Side-chain swaps in an antibody Fv against an orphan protein from Pseudoalteromonas

Target, the Pseudoalteromonas orphan protein: MKLLFYVVIFAVAAFSVNKYYLSGKIDSEALTVADVIASYPVNIFDFKQTMADYAHHLCYKNEDVLSSQNISARECVNNHDDRKSDCESRIFRLAPLNLKTKEEVIDYSKQYTQCTLPYKYIMG

Starting Fv: VH: EVQLVQSGAEVKKPGESLKISCKGSGYTFTSRSIGWVRQMPGKGLEWMGIISPEDSRIRYSPSFQGQVTISADKSITTAYLQWSSLKASDTAMYYCARVTFLGILEYWGQGTLVTVSS VL: DIVMTQTPLSSPVTLGQPASISCRSSQSVQDILGLNLLSWLQQRPGQPPRLLIYDADTRFSGVPDRFSGSGAGTDFTLKISRVEAEDVGVYYCMQTLKSPYTFGGGTKVEIK

This is the structural model for those sequences.
Amino acid sequence: MKLLFYVVIFAVAAFSVNKYYLSGKIDSEALTVADVIASYPVNIFDFKQTMADYAHHLCYKNEDVLSSQNISARECVNNHDDRKSDCESRIFRLAPLNLKTKEEVIDYSKQYTQCTLPYKYIMG
Amino acid sequence: EVQLVQSGAEVKKPGESLKISCKGSGYTFTSRSIGWVRQMPGKGLEWMGIISPEDSRIRYSPSFQGQVTISADKSITTAYLQWSSLKASDTAMYYCARVTFLGILEYWGQGTLVTVSS
Amino acid sequence: DIVMTQTPLSSPVTLGQPASISCRSSQSVQDILGLNLLSWLQQRPGQPPRLLIYDADTRFSGVPDRFSGSGAGTDFTLKISRVEAEDVGVYYCMQTLKSPYTFGGGTKVEIK
């Protein structure tokens, strides 16, 4: 009787926690960079994809500044894509599955951007 | 050339259902989200929601949650906005737009005028 | 919700003269990485909106250089250096930092 009661309570708790995570992912409004990086905890796989999209955006945003140094936005994107695998393996090797704080997200974001886009003028 | 072509104008009565469409071309349809924007006659712009066609993830504005259904069919590169029961207050111009991962509404459809009158 | 407030509501301008439109947000629209997620849209009479400026200060492809954006955080400005007849319409700012995404009330630019 008491064992069944504890098993039911545990099962209800586990189901509720699992439904919360699944509901968050299914109902995920994290369709934009800002939504993903502000929706703690941030799953590391979603974060990596989000940072790739953010880096591509930075290439086009900074097209004029890059062109003054003979780098096109397309080259910037291609160079990012060429560096991506190496940068990710170095930066995220010991990273947790979920980034839980704003400070963690900022820190990993800066490391990713500096590694994949090593151009001083990328951020205004 | 990126284009978003919307279905034609609609004249409806209250209580009727409606599904309007937004067909994207000139780009990889699943590479960007589609957003819907309402403009009531003589009024400003209102964000209704956004869908990722790749996996059909949807985010609604709270004002429109439960009032409309946003969907997409990536096989025909088309997004949809749907009402199960129209109200006179749904009379408006409805725009679709291609949305970047930063929420930027880059390219806009021509609009679909929906008129609901008793 | 982030409230976007535009001023003026109407801006009559002599052809060839500058116009300046203000947009203020109820809270910062700067993301944690430093981008101001503020766009400017133009809606000409009888037409859909079109994107002019994104990230507060970056012109979208094909937008004439007489359009410029500036500002950060909560205070933003769109400028038209020399207004042309084709610039008549309503201008909207929009934030995409936080859902629900919200527009300013619009500023009508017209030739006097």

The site combined a target loop, Glu29 to Thr32, with helices carrying hydrophobic Val33, Ile37 and Tyr54, acidic Asp35 and Asp53, and the His57 and Lys61 pair. VH met the loop through CDR-H2 and the region around Val33 through CDR-H3, while VL covered Ile37 and surrounded Lys61. Numbering is sequential along each chain. All structures and outcomes here were predicted by computation and assessed at the interface; none was measured.

1. Swapping VH Phe101 to Trp, in CDR-H3, was predicted to be neutral. Both residues made a backbone hydrogen bond with target Val33 and rested against target Asp53, so the larger ring found no new partner. Neighbouring VH Leu102 lost contact with target Tyr54. The starting Fv remained the working design.

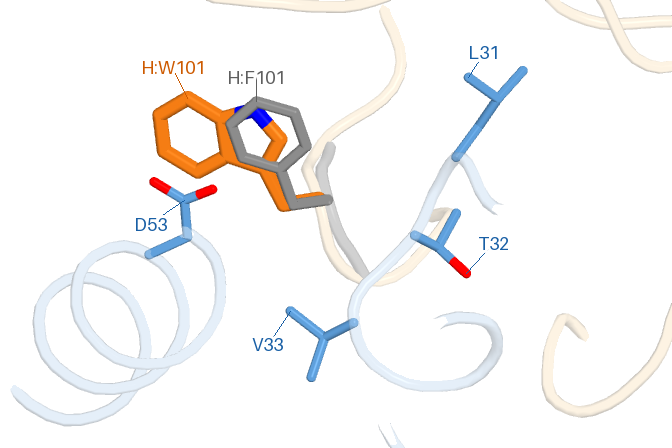
VH Phe101 to Trp near target Val33 and Asp53, with the old side chain gray, the new one orange and target residues blue. Each close-up shows one of several predicted models, with close polar atoms joined by dashes; the text counts only contacts that most of the models share.

2. With VH Arg59 to Tyr and VL Leu97 to Val, computed binding went down. Arginine had formed a salt bridge with target Asp35 and a hydrogen bond to the target Glu29 backbone; tyrosine merely lay against target Leu31. VH Arg57 also lost its bond to target Ala30. VL position 97 was marginal either way, making the missing arginine the likelier cause, although the swaps were not separated.

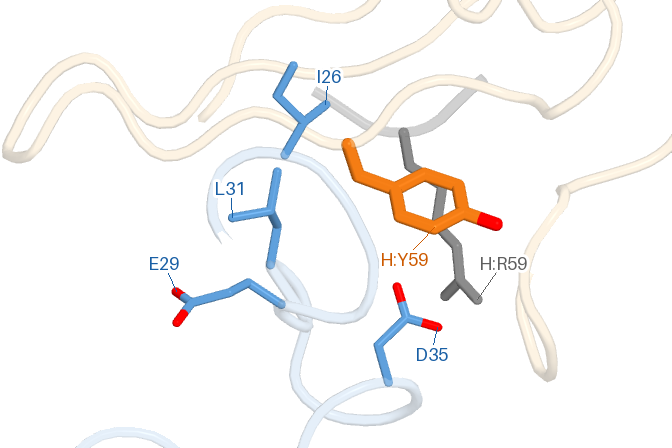
VH Arg59 to Tyr with target Glu29, Leu31 and Asp35.

3. VH Ile58 to Trp left the modelled interaction about as strong as before. This CDR-H2 isoleucine had only grazed target Ser28, Glu29 and Leu31. Tryptophan settled against target Ile26 and Asp27, but the added contact brought no evident advantage and the swap was not kept.

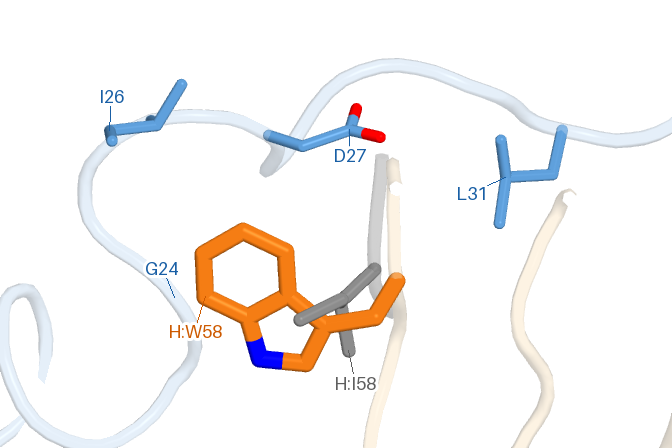
VH Ile58 to Trp beside target Ile26, Asp27 and Leu31.

4. The mutant combining VL Tyr54 to Val with VL Leu97 to Phe was predicted to be strongly deleterious. The framework tyrosine had leaned on target His57, while the CDR-L3 leucine had skimmed target Ala34 and Asp35. The mutant could not be placed reliably on the target, so its contacts could not explain the loss or assign it to either swap.

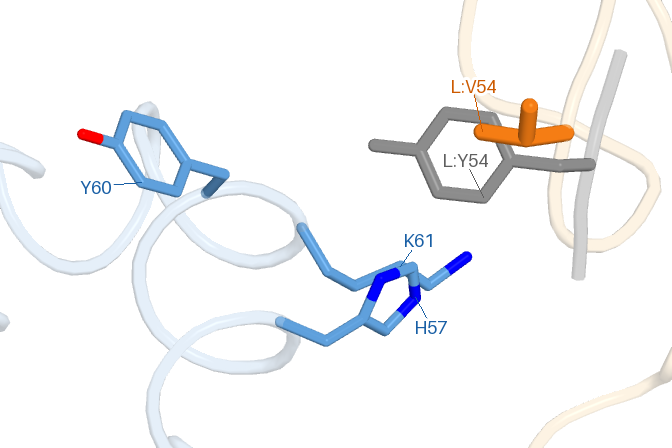
VL Tyr54 to Val with target His57, Tyr60 and Lys61.

5. VH Phe101 to Pro was predicted to be beneficial and entered the working design. Proline preserved the backbone bond with target Val33 and the contact with target Asp53, while VH Leu102 lost its contact with target Tyr54. The contacts did not explain the gain. Proline restricts the backbone, and may have held CDR-H3 in a shape suited to the site.

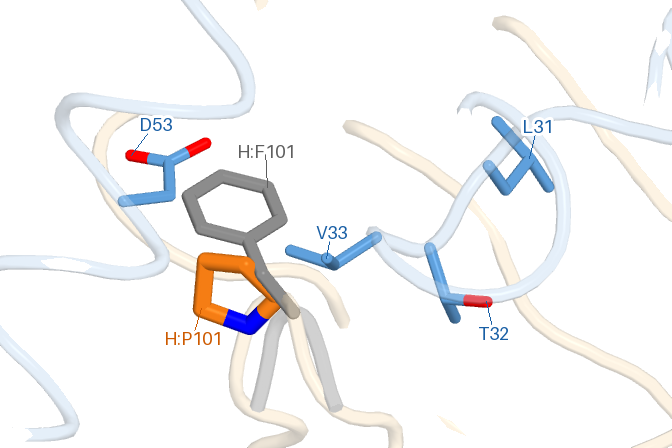
VH Phe101 to Pro near target Val33 and Asp53.

6. Pairing VH Pro101 to Asn with VL Asp55 to Gln made the modelled interaction much weaker. No dependable arrangement of the complex emerged. The CDR-L2 aspartate had provided a hydrogen bond to target His57 and a salt bridge to target Lys61. Uncharged glutamine cannot form such a bridge, but proline's rigidity had gone too, and this mutant alone could not apportion the loss.

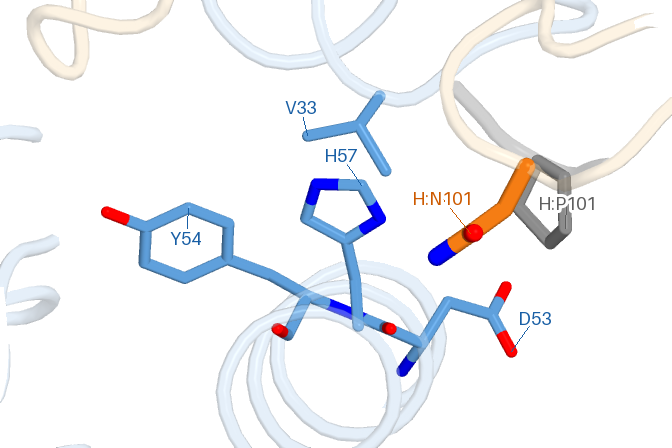
VH Pro101 to Asn, overlaid on the earlier design's pose, with target Val33, Asp53, Tyr54 and His57.

7. Computed binding held about level when VH Ser56 was swapped to Thr. Serine had brushed target Lys25, and threonine made no lasting contact, suggesting that this CDR-H2 position contributed little. Serine stayed.

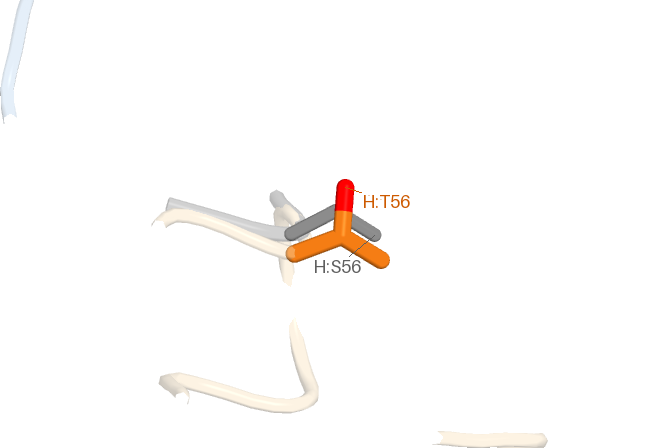
VH Ser56 to Thr, with no target residue near enough to be drawn.

8. Together, VH Asp55 to Gly and VL Leu35 to Ile were predicted to be neutral. VH position 55 had no stable partner in either form. In CDR-L1, isoleucine retained leucine's contacts with target Tyr54 and Gly124 but no longer reached target Lys61. A similar hydrophobic side chain seemed tolerable there, though neither swap was carried forward.

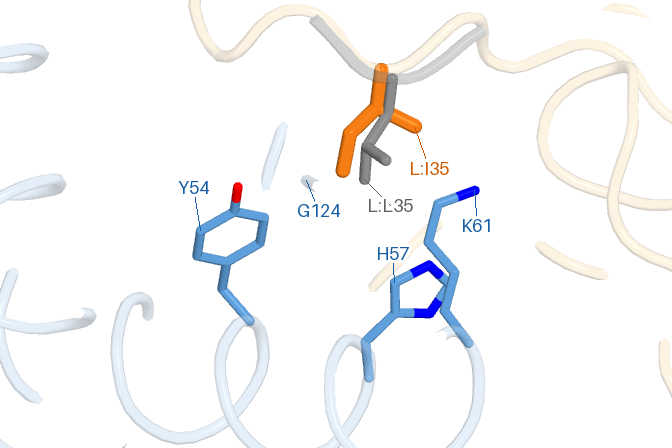
VL Leu35 to Ile among target Tyr54, His57, Lys61 and Gly124.

9. On its own, VH Pro101 to Asn lowered computed binding. Asparagine kept the backbone bond with target Val33 and the contact with target Asp53, and even added a hydrogen bond to the latter. That bond perhaps failed to repay the cost of a looser loop and of stripping water from an amide. The milder loss than in mutant 6 suggested that VL Asp55 to Gln had done additional harm there.

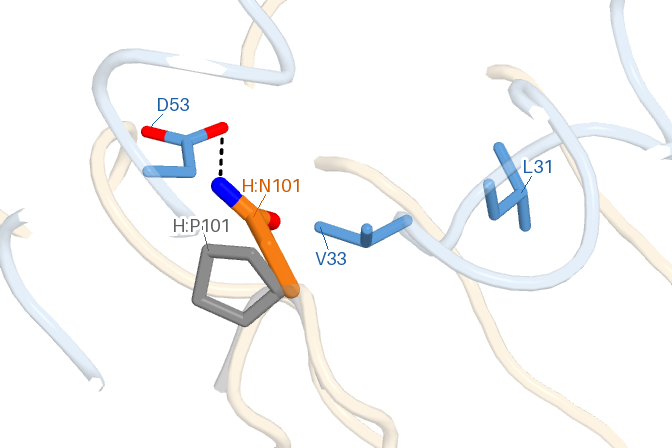
VH Pro101 to Asn with target Leu31, Val33 and Asp53.

10. The modelled interaction got stronger with VH Arg57 to Lys, which joined the working design. Arginine had bonded to the backbone of target Ala30 and rested on target Leu31. Lysine bonded instead to the backbone of target Asp27 and lay along the stretch from there to Ala30. Both side chains are positive, so the gain probably came from how the slimmer lysine fitted this segment.

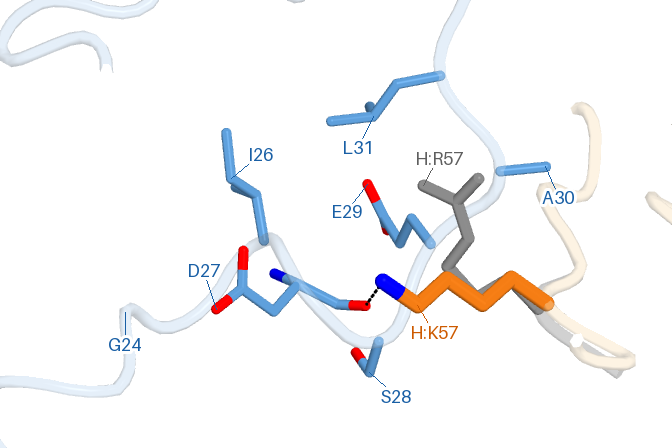
VH Arg57 to Lys alongside target Asp27, Ser28, Glu29, Ala30 and Leu31.

11. VL Tyr54 to Asp sent computed binding sharply down. In the working design the tyrosine lay against target His57 and Lys61, whereas the short aspartate held no stable contact. VL Leu33 also parted from target Ile37 and Ile106, and VL Thr58 from target Lys61. New VH contacts with target Glu29 and Leu31 did not compensate.

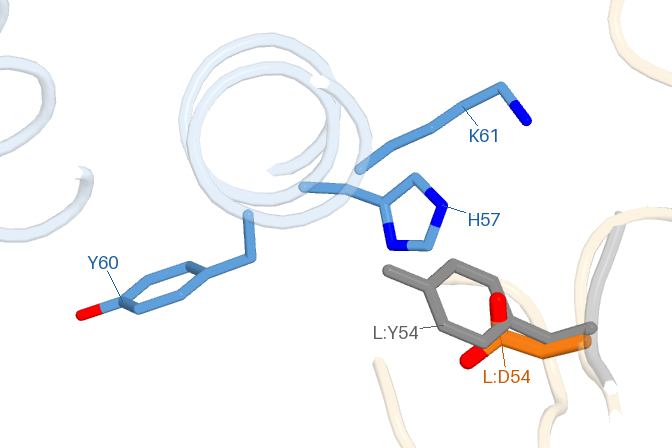
VL Tyr54 to Asp near target His57, Tyr60 and Lys61.

12. VL Tyr54 to Arg was predicted to be highly deleterious. Arginine touched target Tyr60 in place of His57 and Lys61, and the salt bridge from VL Asp55 to target Lys61 disappeared, as did the VL Thr58 contact with that lysine. Gains at target Tyr54 and Ile106 were insufficient. With either charge faring badly, the aromatic ring's fit seemed to be what mattered.

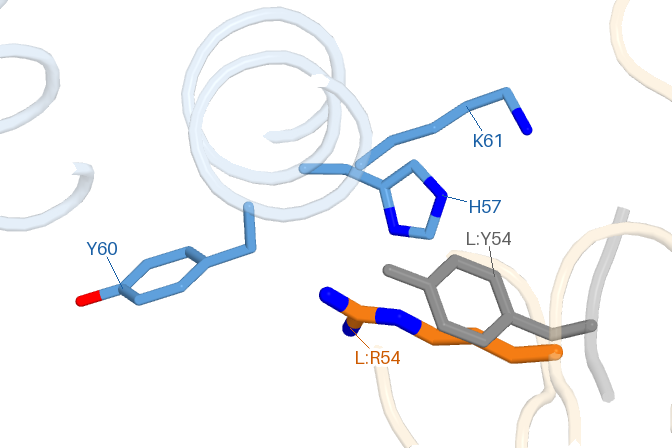
VL Tyr54 to Arg near target His57, Tyr60 and Lys61.

13. After VL Asp31 to Tyr, the modelled interaction was far weaker. Aspartate had scarcely reached target Ala34 and Ile37, while tyrosine pressed against both and against target Val33 and Tyr54. However, VL Ile32 exchanged target Lys102 and Val105 for Ile106, and VL Leu33 lost target Ile37. The bulky ring may have displaced its CDR-L1 neighbours from more useful positions.

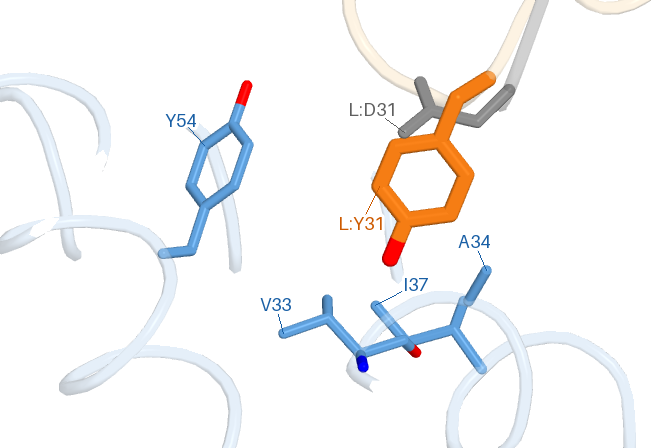
VL Asp31 to Tyr with target Val33, Ala34, Ile37 and Tyr54.

14. With VH Glu54 to Lys and VH Leu102 to Phe, computed binding went up, and both swaps passed into the working design. Phenylalanine kept leucine's contacts with target Val33 and His57 and added target Tyr54, a setting suited to an aromatic ring. VH position 54 had no steady partner before or after. The ring was the more visible explanation, but the charge reversal might have helped at a distance from the target's acidic residues, and neither swap was tested alone.

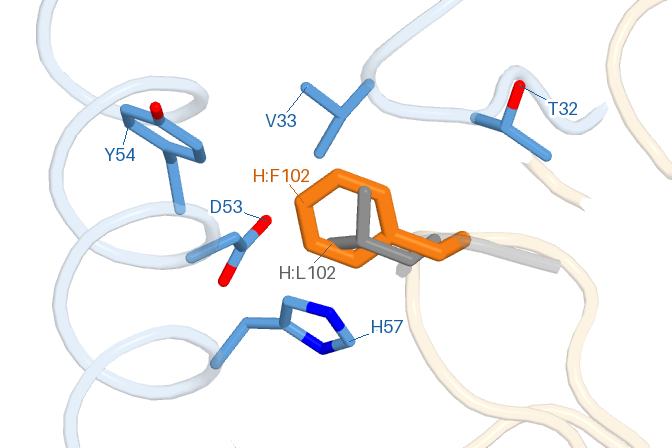
VH Leu102 to Phe among target Val33, Tyr54 and His57.

15. VH Gly103 to Arg weakened the modelled interaction greatly. Glycine had made only glancing contact with target Thr32; arginine hydrogen bonded to it and formed a salt bridge with target Asp35. Meanwhile VH Lys57 and Ile58 lost their hold on target Ala30, including the Ile58 backbone bond, and VL Tyr54 left target Lys61. Accommodating a long side chain in CDR-H3 apparently disturbed the wider interface.

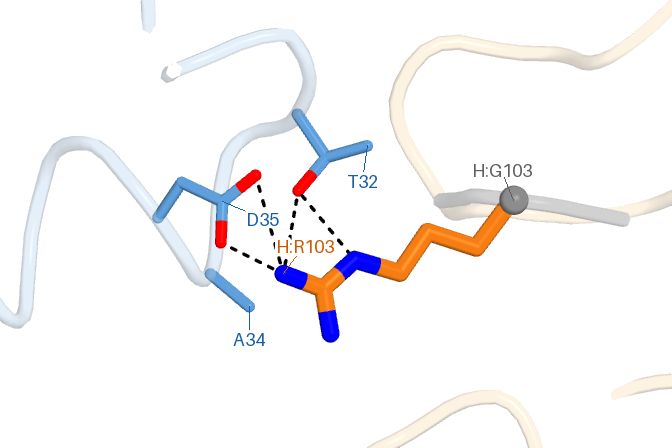
VH Gly103 to Arg with target Thr32, Ala34 and Asp35.

16. Computed binding fell steeply with VH Pro101 to Asp. The backbone bond with target Val33 survived, but the new carboxylate sat close to target Asp53. Repulsion between them plausibly explained why the drop was larger than with uncharged asparagine. VH Lys57 also lost contact with target Glu29 and Ala30, and VH Ile58 lost its backbone bond with that alanine.

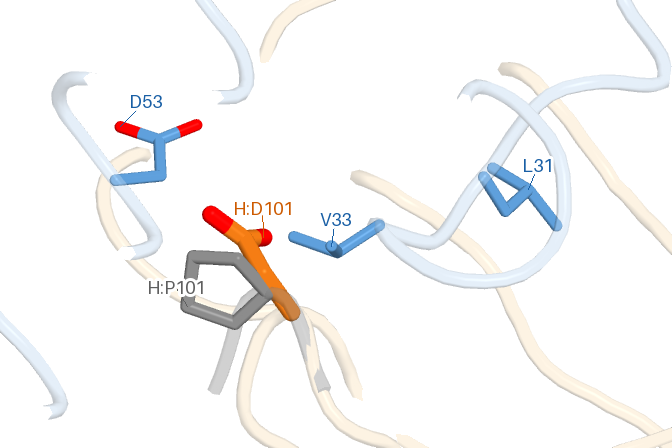
VH Pro101 to Asp beside target Leu31, Val33 and Asp53.

17. VH Lys57 to Leu was predicted to be deleterious, so lysine stayed. Leucine, whose side chain cannot hydrogen bond, gave up the link to target Asp27 and touched only target Leu31. The backbone bond between VH Ile58 and target Ala30 vanished, and VH Arg59 traded its salt bridge with target Glu29 for a bond to that residue's backbone. Lysine thus appeared to help align CDR-H2 with the target loop.

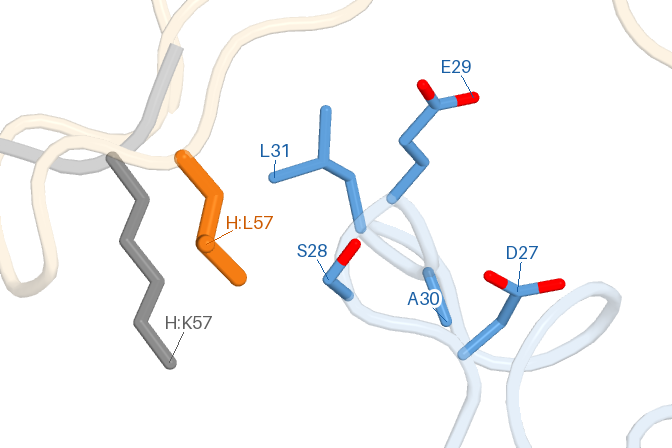
VH Lys57 to Leu alongside target Asp27, Ser28, Glu29, Ala30 and Leu31.

The best design overall was mutant 14, with far stronger predicted binding than the start. It carried VH Glu54 to Lys, Arg57 to Lys, Phe101 to Pro and Leu102 to Phe, with VL unchanged, and its interface was modelled with confidence.

Final Fv: VH: EVQLVQSGAEVKKPGESLKISCKGSGYTFTSRSIGWVRQMPGKGLEWMGIISPKDSKIRYSPSFQGQVTISADKSITTAYLQWSSLKASDTAMYYCARVTPFGILEYWGQGTLVTVSS VL: DIVMTQTPLSSPVTLGQPASISCRSSQSVQDILGLNLLSWLQQRPGQPPRLLIYDADTRFSGVPDRFSGSGAGTDFTLKISRVEAEDVGVYYCMQTLKSPYTFGGGTKVEIK

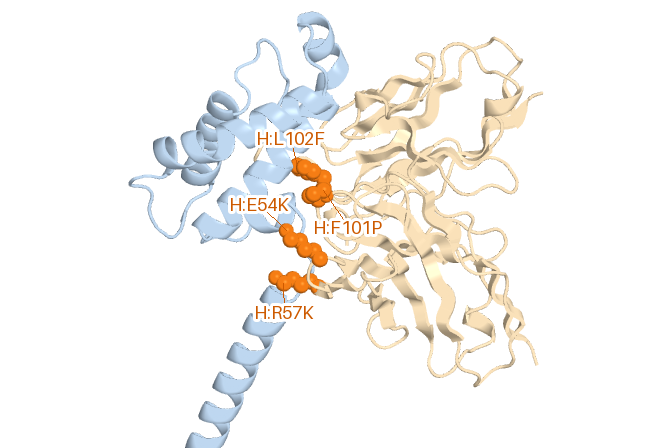
The whole final complex, with the target pale blue, the binder pale orange and side chains that differ from the start as orange spheres.

In VH, the predictions favored long, positive side chains along the target's acidic stretch: Lys57 reaching the backbone of target Asp27, and Arg59 bridging target Glu29 and Asp35, with the Ile58 backbone between them bonded to target Ala30. In CDR-H3 they preferred proline at 101, beside target Val33 and Asp53, and glycine over arginine at 103. VH Phe102 against target Val33, Tyr54 and His57 was favored in combination with VH Lys54.

In VL, the favored designs kept hydrophobic Ile32, Leu33 and Leu35 over the surface around target Ile37 and Tyr54. They also kept aromatic VL Tyr54 against target His57 and Lys61, with VL Asp55, Asp57 and Thr58 supplying acidic and polar partners for that lysine. The predictions disfavored asparagine and especially aspartate at VH 101, leucine at VH 57, either charge at VL 54, and bulky replacements at VH 103 or VL 31, where new local contacts came with the loss of established ones.